User: The target is a bacterial transcriptional repressor.
Target sequence: MAATSAHRVSTGERINADAKPGRLQKALENRRVRLTRQRRAILQVMDSAERHLDAGAILDRAQKIDSRVHRVTVYRTIDLLKRYGLIDELDLLHLRGDQHYYESHGPRDHIHVACLRCGKVREFESSLFEQMKAQIERDCNLKITVTRTEIGGYCESCRK
Starting minibinder sequence: SYRARRRRIKLRRYRRTKRDYDAYVAYYYATGGPQNPDAREHYEEVKGEFDIFEADFYEFMRRNPQ

Predicted structure:
């Protein structure tokens, strides 16, 4: 079953079912969440992604690992990860309308910079952002426990 | 608007997921799934996940009428 799905992958895009557990899988295991084969496939896709993925892309890639992965399982896994604060939902203002992108919640805050036409997302880190957070904590008398910063624009290829 | 956009997203997600779910259920019964313990376990998990997903959808729509 899974081998049939893998026949469609001609390059390094094939995701190995035997891959070591990533951060999201370990985090759910630490919370004693039951991990079926299908949920593990979804988590492997999300943990290994080089870029932000929408739910459709997660489903397509997970089905190459385990063809039994169902769309509802993808959305339920996303919802679970959101509840535990393990992923960020990116609501990029979209030329295509209704896509949300998901990424694992990392140990450092960073800024997501997205091209609104092609959908490529980059992570940006800067000491200036850290300084601004320190100023906010000082001037607003609060401890920051979460940040979500998204900047949208058009990359060089999409500005022509 | 923001509210209308979120409603469209939820509706599209539900419609696609329900179509896939209904097709899966039909396949499960057509291929003798209830007589296969592994298939039955997978079916019960998918059904449980869909039931929650569907309940969340109707709750969202009730709270966000057009």
Structures and binding effects alike come from computer predictions, not measurements, so treat them as reasonable guesses. The first mutant is Glu45Lys, in the binder's second helix. What does Glu45 do there, and how does the mutant fare?

Expert: In the starting design, the first parent, Glu45 hydrogen-bonds to the target's Thr36 and packs against it. Computed binding goes down sharply with lysine, and the model no longer settles on a confident placement of the binder. A likely reason is charge: the substitution turns a negative side chain positive close to the target's Arg34. The parent is unchanged.

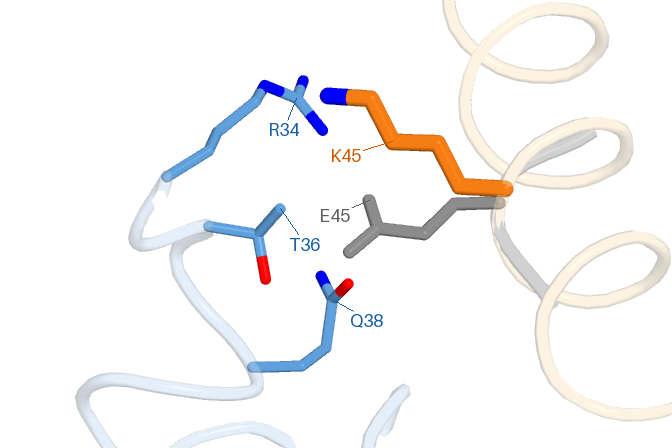
Glu45Lys laid onto the parent's pose, with the old side chain gray, the new one orange and the target's Arg34, Thr36 and Gln38 blue. Only one of the repeated predictions is pictured each time, with dashes for its possible hydrogen bonds; the text counts only contacts that most of the models share.

User: Next is Arg12Phe, in the first helix. What is Arg12 touching?

Expert: Arg12 packs against the target's Asp98 and forms a salt bridge with it. The phenylalanine mutant is inferior by the score, and its pose is not confidently predicted either. Replacing a charged side chain with a greasy one beside an aspartate probably contributes. Arg12 stays.

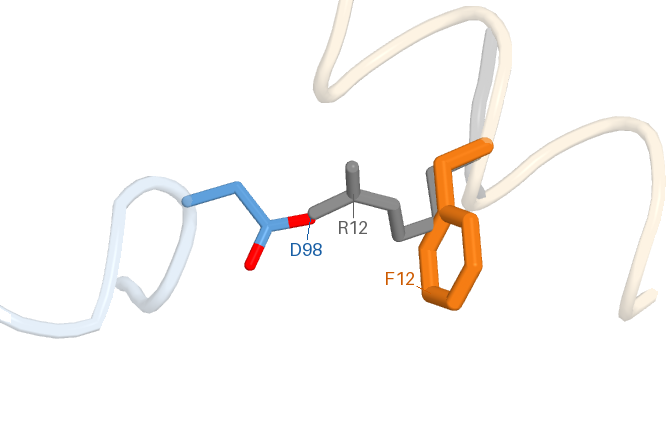
Arg12Phe laid onto the parent's pose, with the target's Asp98.

User: Back to position 45, this time with Glu45Arg. The parent's glutamate has the same Thr36 contacts as before. What does arginine do?

Expert: Glu45Arg is much less likely to bind, by the model, and again no trustworthy pose emerges. Like lysine, arginine brings positive charge near the target's Arg34, so the two results fit the same inference. The starting design remains the parent.

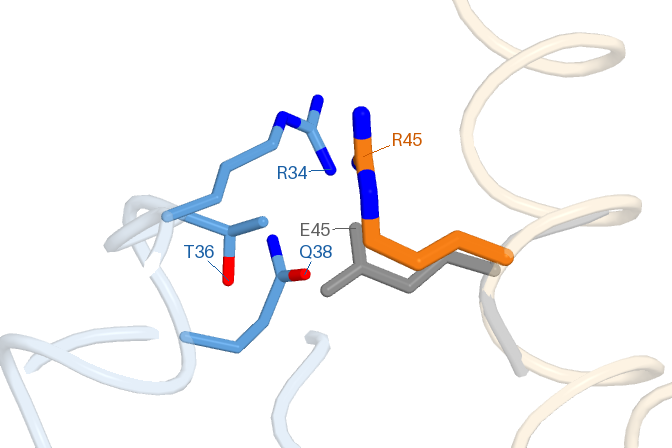
Glu45Arg laid onto the parent's pose, with the target's Arg34, Thr36 and Gln38.

User: Now Arg16Gln, in the first helix. What surrounds Arg16?

Expert: Arg16 packs against the target's Arg71, which puts two positive charges close together. The substitution is computed to be favorable, so Arg16Gln is carried forward and its mutant becomes the new parent. Gln16 keeps the packing on Arg71. Glutamine is polar but uncharged, so relief from that repulsion is the likely gain.

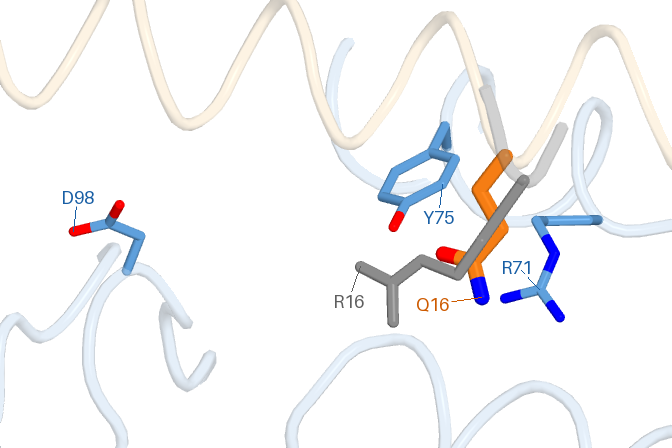
Arg16Gln, with the target's Arg71, Tyr75 and Asp98.

User: In this new parent, consider Val46Ile in the second helix. Val46 packs against the target's His70. What happens with one more carbon?

Expert: The mutant is expected to be a far weaker binder. Yet Ile46 is modelled packing against the same His70, so the listed contacts do not explain the drop. The extra bulk may fit poorly, but that is only a guess. Val46 stays in the parent.

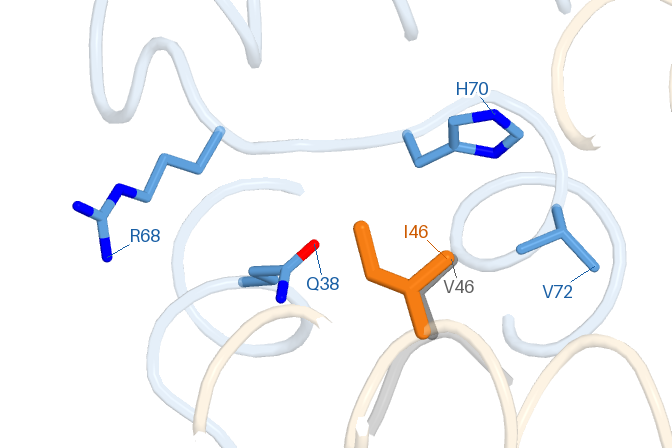
Val46Ile, with the target's Gln38, Arg68, His70 and Val72.

User: And Arg8Asn, in the first helix?

Expert: In the parent, Arg8 packs against the target's Asp98 and forms a salt bridge with it. Computed binding is essentially unchanged by the substitution, even though Asn8 makes no lasting contact with the target. The prediction therefore suggests that this salt bridge adds little overall. Arg8 is retained.

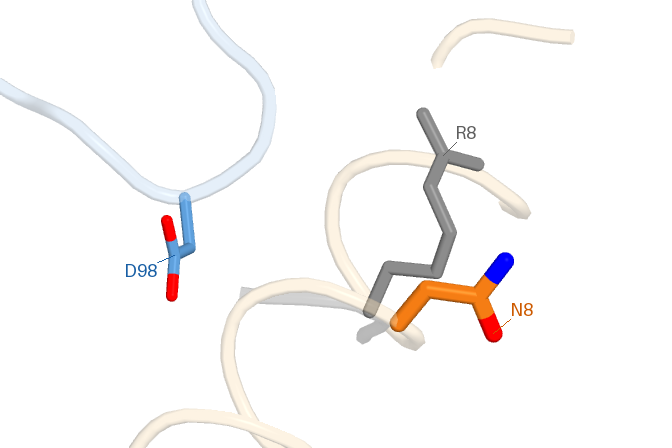
Arg8Asn, with the target's Asp98.

User: Ile52Ala comes next, in the second helix. What does Ile52 contribute?

Expert: Ile52 packs against the target's Arg76. The alanine mutant is computed to be unfavorable: Ala52 has only marginal contact with Arg76. The smaller side chain probably gives up useful packing surface, so the parent keeps Ile52.

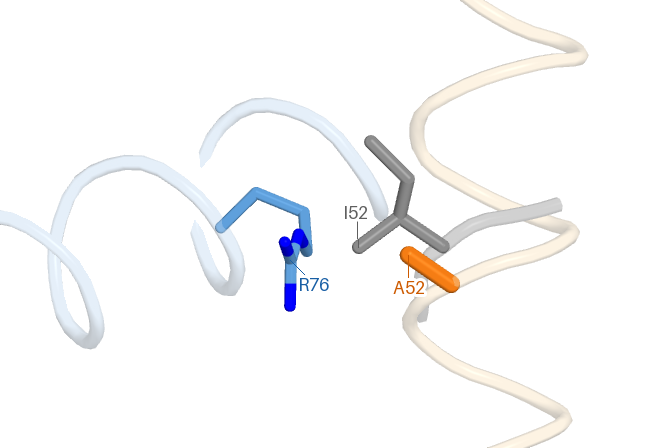
Ile52Ala, with the target's Arg76.

User: What about Arg13Glu, a charge reversal in the first helix?

Expert: Arg13 packs against the target's Tyr75. With glutamate there, the mutant is superior by the score and becomes the parent, now carrying Arg16Gln and Arg13Glu.

Glu13 also packs against Tyr75, so the local contact hardly changes. Elsewhere, the binder's Glu45 gains a salt bridge with the target's Arg34 but loses hydrogen bonds to Thr36 and Gln38. Glu49 gains packing and a hydrogen bond with Thr73, while His42 loses its hydrogen bond to Gln38. One plausible reason for the gain is that a negative side chain suits a target surface rich in arginines better than a positive one.

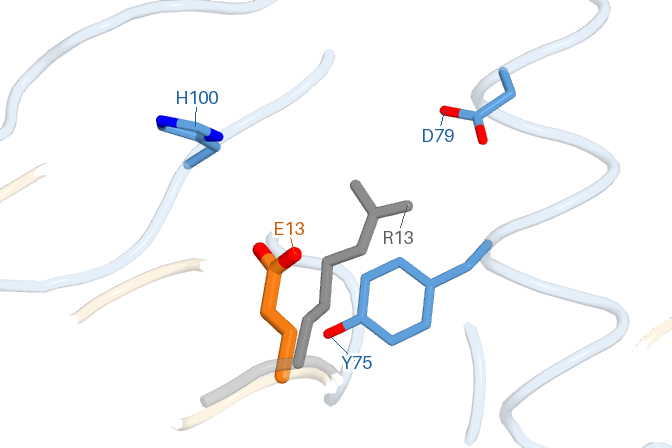
Arg13Glu, with the target's Tyr75, Asp79 and His100.

User: With that parent, try Tyr21Phe. What is Tyr21's role in the first helix?

Expert: Tyr21 packs against the target's His70, and its backbone hydrogen-bonds to the same residue. By the model, the phenylalanine mutant is about as likely to bind as the parent. Phe21 preserves both contacts, which suggests that the aromatic ring is enough here and the tyrosine's hydroxyl matters little. Tyr21 remains.

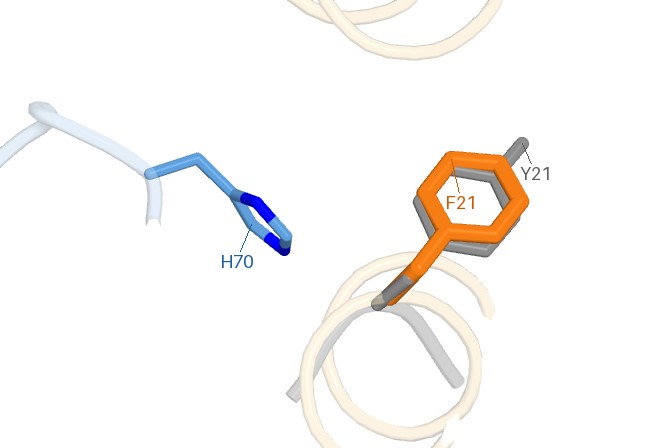
Tyr21Phe, with the target's His70.

User: Then His42Ser, in the second helix?

Expert: His42 packs against the target's Gln38 and Arg68, and its side chain hydrogen-bonds to Arg68's backbone. The serine mutant is expected to be a weaker binder. Ser42 does hydrogen-bond to Arg68, but the packing on both residues is gone, probably because serine is so much smaller.

Nearby, the binder's Glu49 trades its Thr73 contacts for a salt bridge with the target's Arg76, and Phe53 gains packing on Arg76. These gains do not rescue the prediction, and His42 stays.

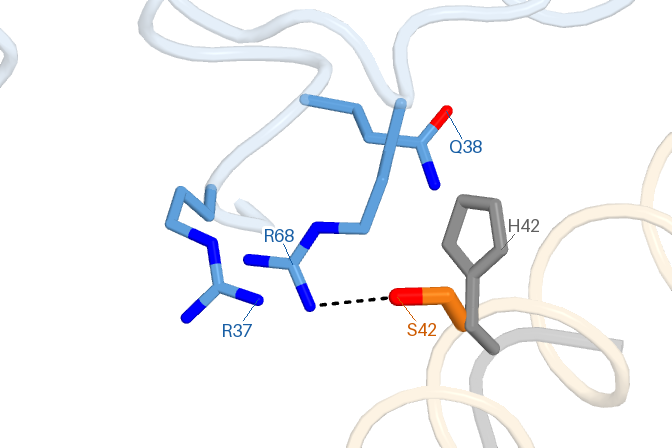
His42Ser, with the target's Arg37, Gln38 and Arg68.

User: Position 13 again: Glu13Asp. The parent's glutamate packs against Tyr75 of the target. Does the shorter acid matter?

Expert: Hardly: the two are level by the score. Asp13 packs against Tyr75 and adds a hydrogen bond to it, but that brings no clear predicted benefit. Both side chains are negative, which may be why they are interchangeable here. The parent keeps Glu13.

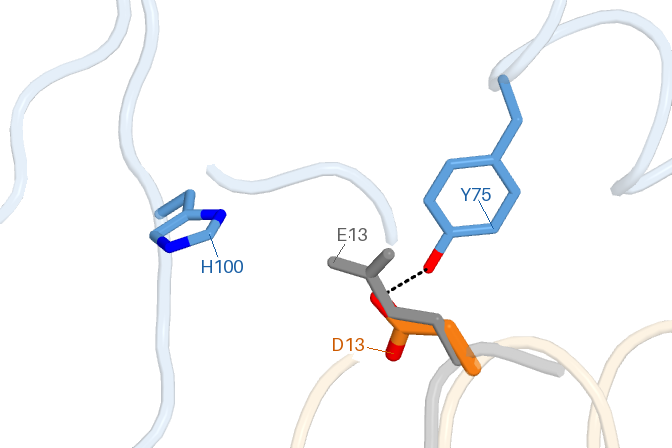
Glu13Asp, with the target's Tyr75 and His100.

User: Phe50Val is next, in the second helix. What does Phe50 touch?

Expert: Phe50 packs against the target's Val72. Computed binding falls steeply with valine. Val50 also packs against Val72, but it is smaller and lacks the aromatic ring, so it probably fills the space less well.

The surroundings shift too. Asp20 loses its backbone hydrogen bond to the target's His70 and packs on Arg71, while Glu45 swaps its Arg34 salt bridge for a hydrogen bond to Thr36. His42 gains a hydrogen bond to Gln38. Phe50 is kept.

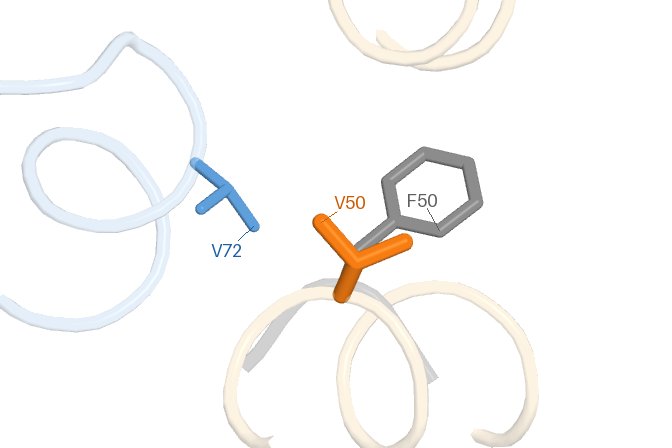
Phe50Val, with the target's Val72.

User: One more at position 45: Glu45Pro. What would proline replace in the current parent?

Expert: Glu45 now forms a salt bridge with the target's Arg34 and packs against Thr36. The proline mutant is much inferior by the score, with no reliable placement on the target. Proline carries no charge to pair with Arg34 and tends to disrupt helices; either could be responsible. The parent stands.

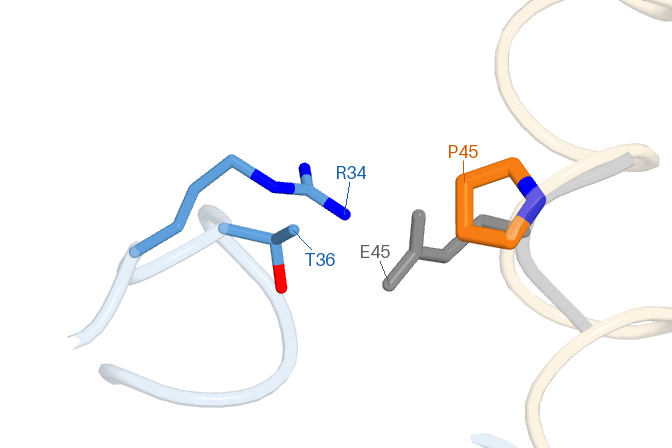
Glu45Pro laid onto the parent's pose, with the target's Arg34 and Thr36.

User: And position 12, with Arg12Glu?

Expert: In this parent, Arg12 makes only slight contact with the target's Asp98, unlike the salt bridge in the starting design. The mutant is expected to bind about as strongly as the parent, and Glu12 has no lasting contact with the target. Pairing with Asp98 therefore seems unimportant in this parent. Arg12 stays.

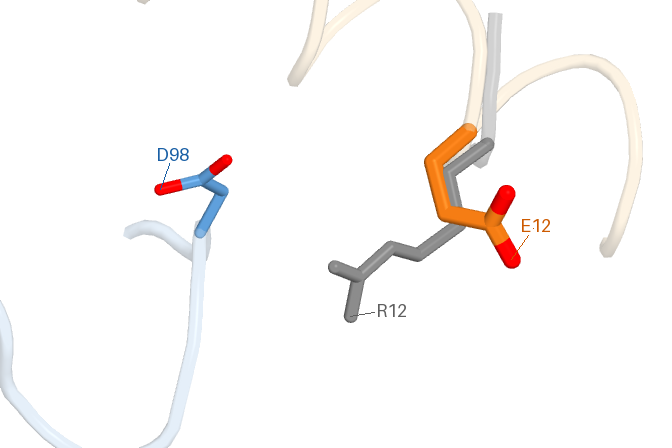
Arg12Glu, with the target's Asp98.

User: Arg5Lys, near the start of the first helix: what does Arg5 hold on to?

Expert: Its side chain hydrogen-bonds to the target's His94 and to the backbone of Gly97. Predicted binding barely moves with lysine. Lys5 keeps the bond to Gly97's backbone and gives up the one to His94, but forms a salt bridge with Asp91. The shared positive charge plausibly lets either residue serve. Arg5 is retained.

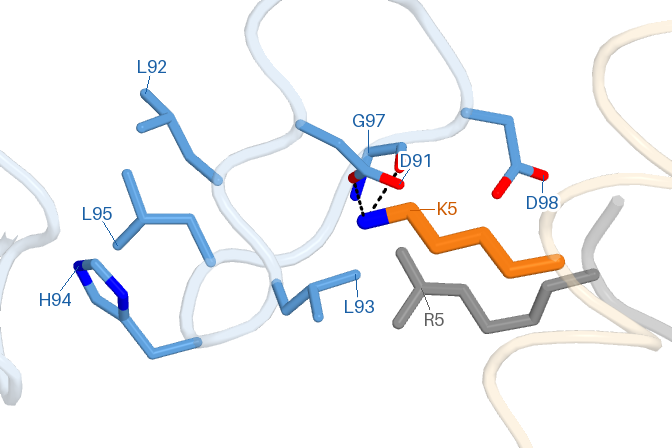
Arg5Lys, with target residues including Asp91, His94, Gly97 and Asp98.

User: What about Arg12Lys, where the parent's arginine has that slight contact with Asp98?

Expert: The model rates mutant and parent as equals. Lys12 only grazes the target's Asp98 and Gln99. With so little contact before or after, a small effect is unsurprising. The parent is again unchanged.

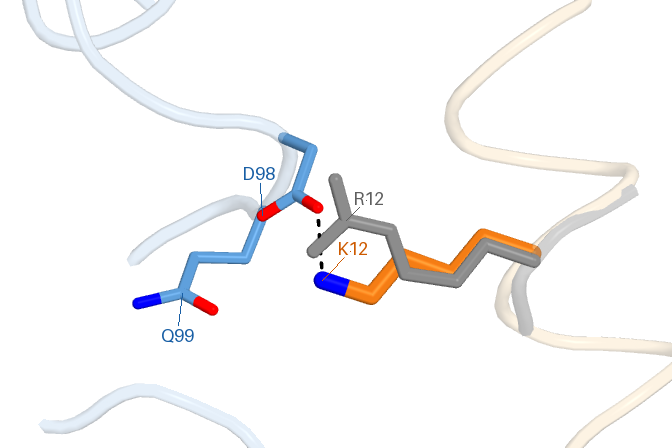
Arg12Lys, with the target's Asp98 and Gln99.

User: Which design is best overall, and what does this target want from a binder?

Expert: The best is the parent carrying Arg16Gln and Arg13Glu, computed to be far more favorable than the starting design.
Final design: SYRARRRRIKLREYRQTKRDYDAYVAYYYATGGPQNPDAREHYEEVKGEFDIFEADFYEFMRRNPQ

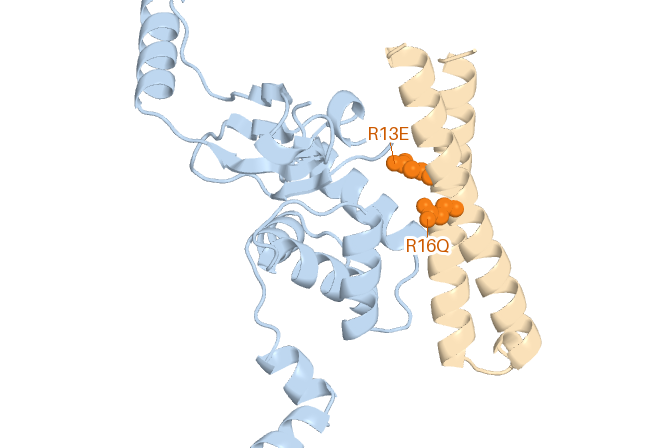
The whole final complex, with the target pale blue, the binder pale orange and the side chains that differ from the start as orange spheres.

The predictions favor a second helix that supplies most of the sensitive contacts. Position 45 wants an acidic side chain near the target's Arg34 and Thr36; lysine, arginine and proline all fail badly there in the model. Position 50 wants phenylalanine's bulk against Val72, and position 52 wants isoleucine rather than alanine against Arg76. Valine suits position 46, beside His70, better than isoleucine, though the contacts do not show why. Histidine at 42 is favored over serine, probably for its packing on Gln38 and Arg68.

On the first helix, charge seems to matter most. Position 13, by Tyr75, favors an acid, with glutamate and aspartate about equal. Position 16 does better with neutral glutamine than with arginine beside the target's Arg71.

Other positions look forgiving: lysine can replace Arg5, asparagine Arg8, and phenylalanine Tyr21. Position 12 accepts glutamate or lysine in the final design, though phenylalanine is unfavorable there in the starting one.

So the predictions advise against placing positive charge near the target's arginines, trimming the large side chains of the second helix, or assuming that every modelled salt bridge matters. Glu49 and Asp20 also form modelled salt bridges, with Arg39 and Arg71, but no substitution tests them, so their importance remains open.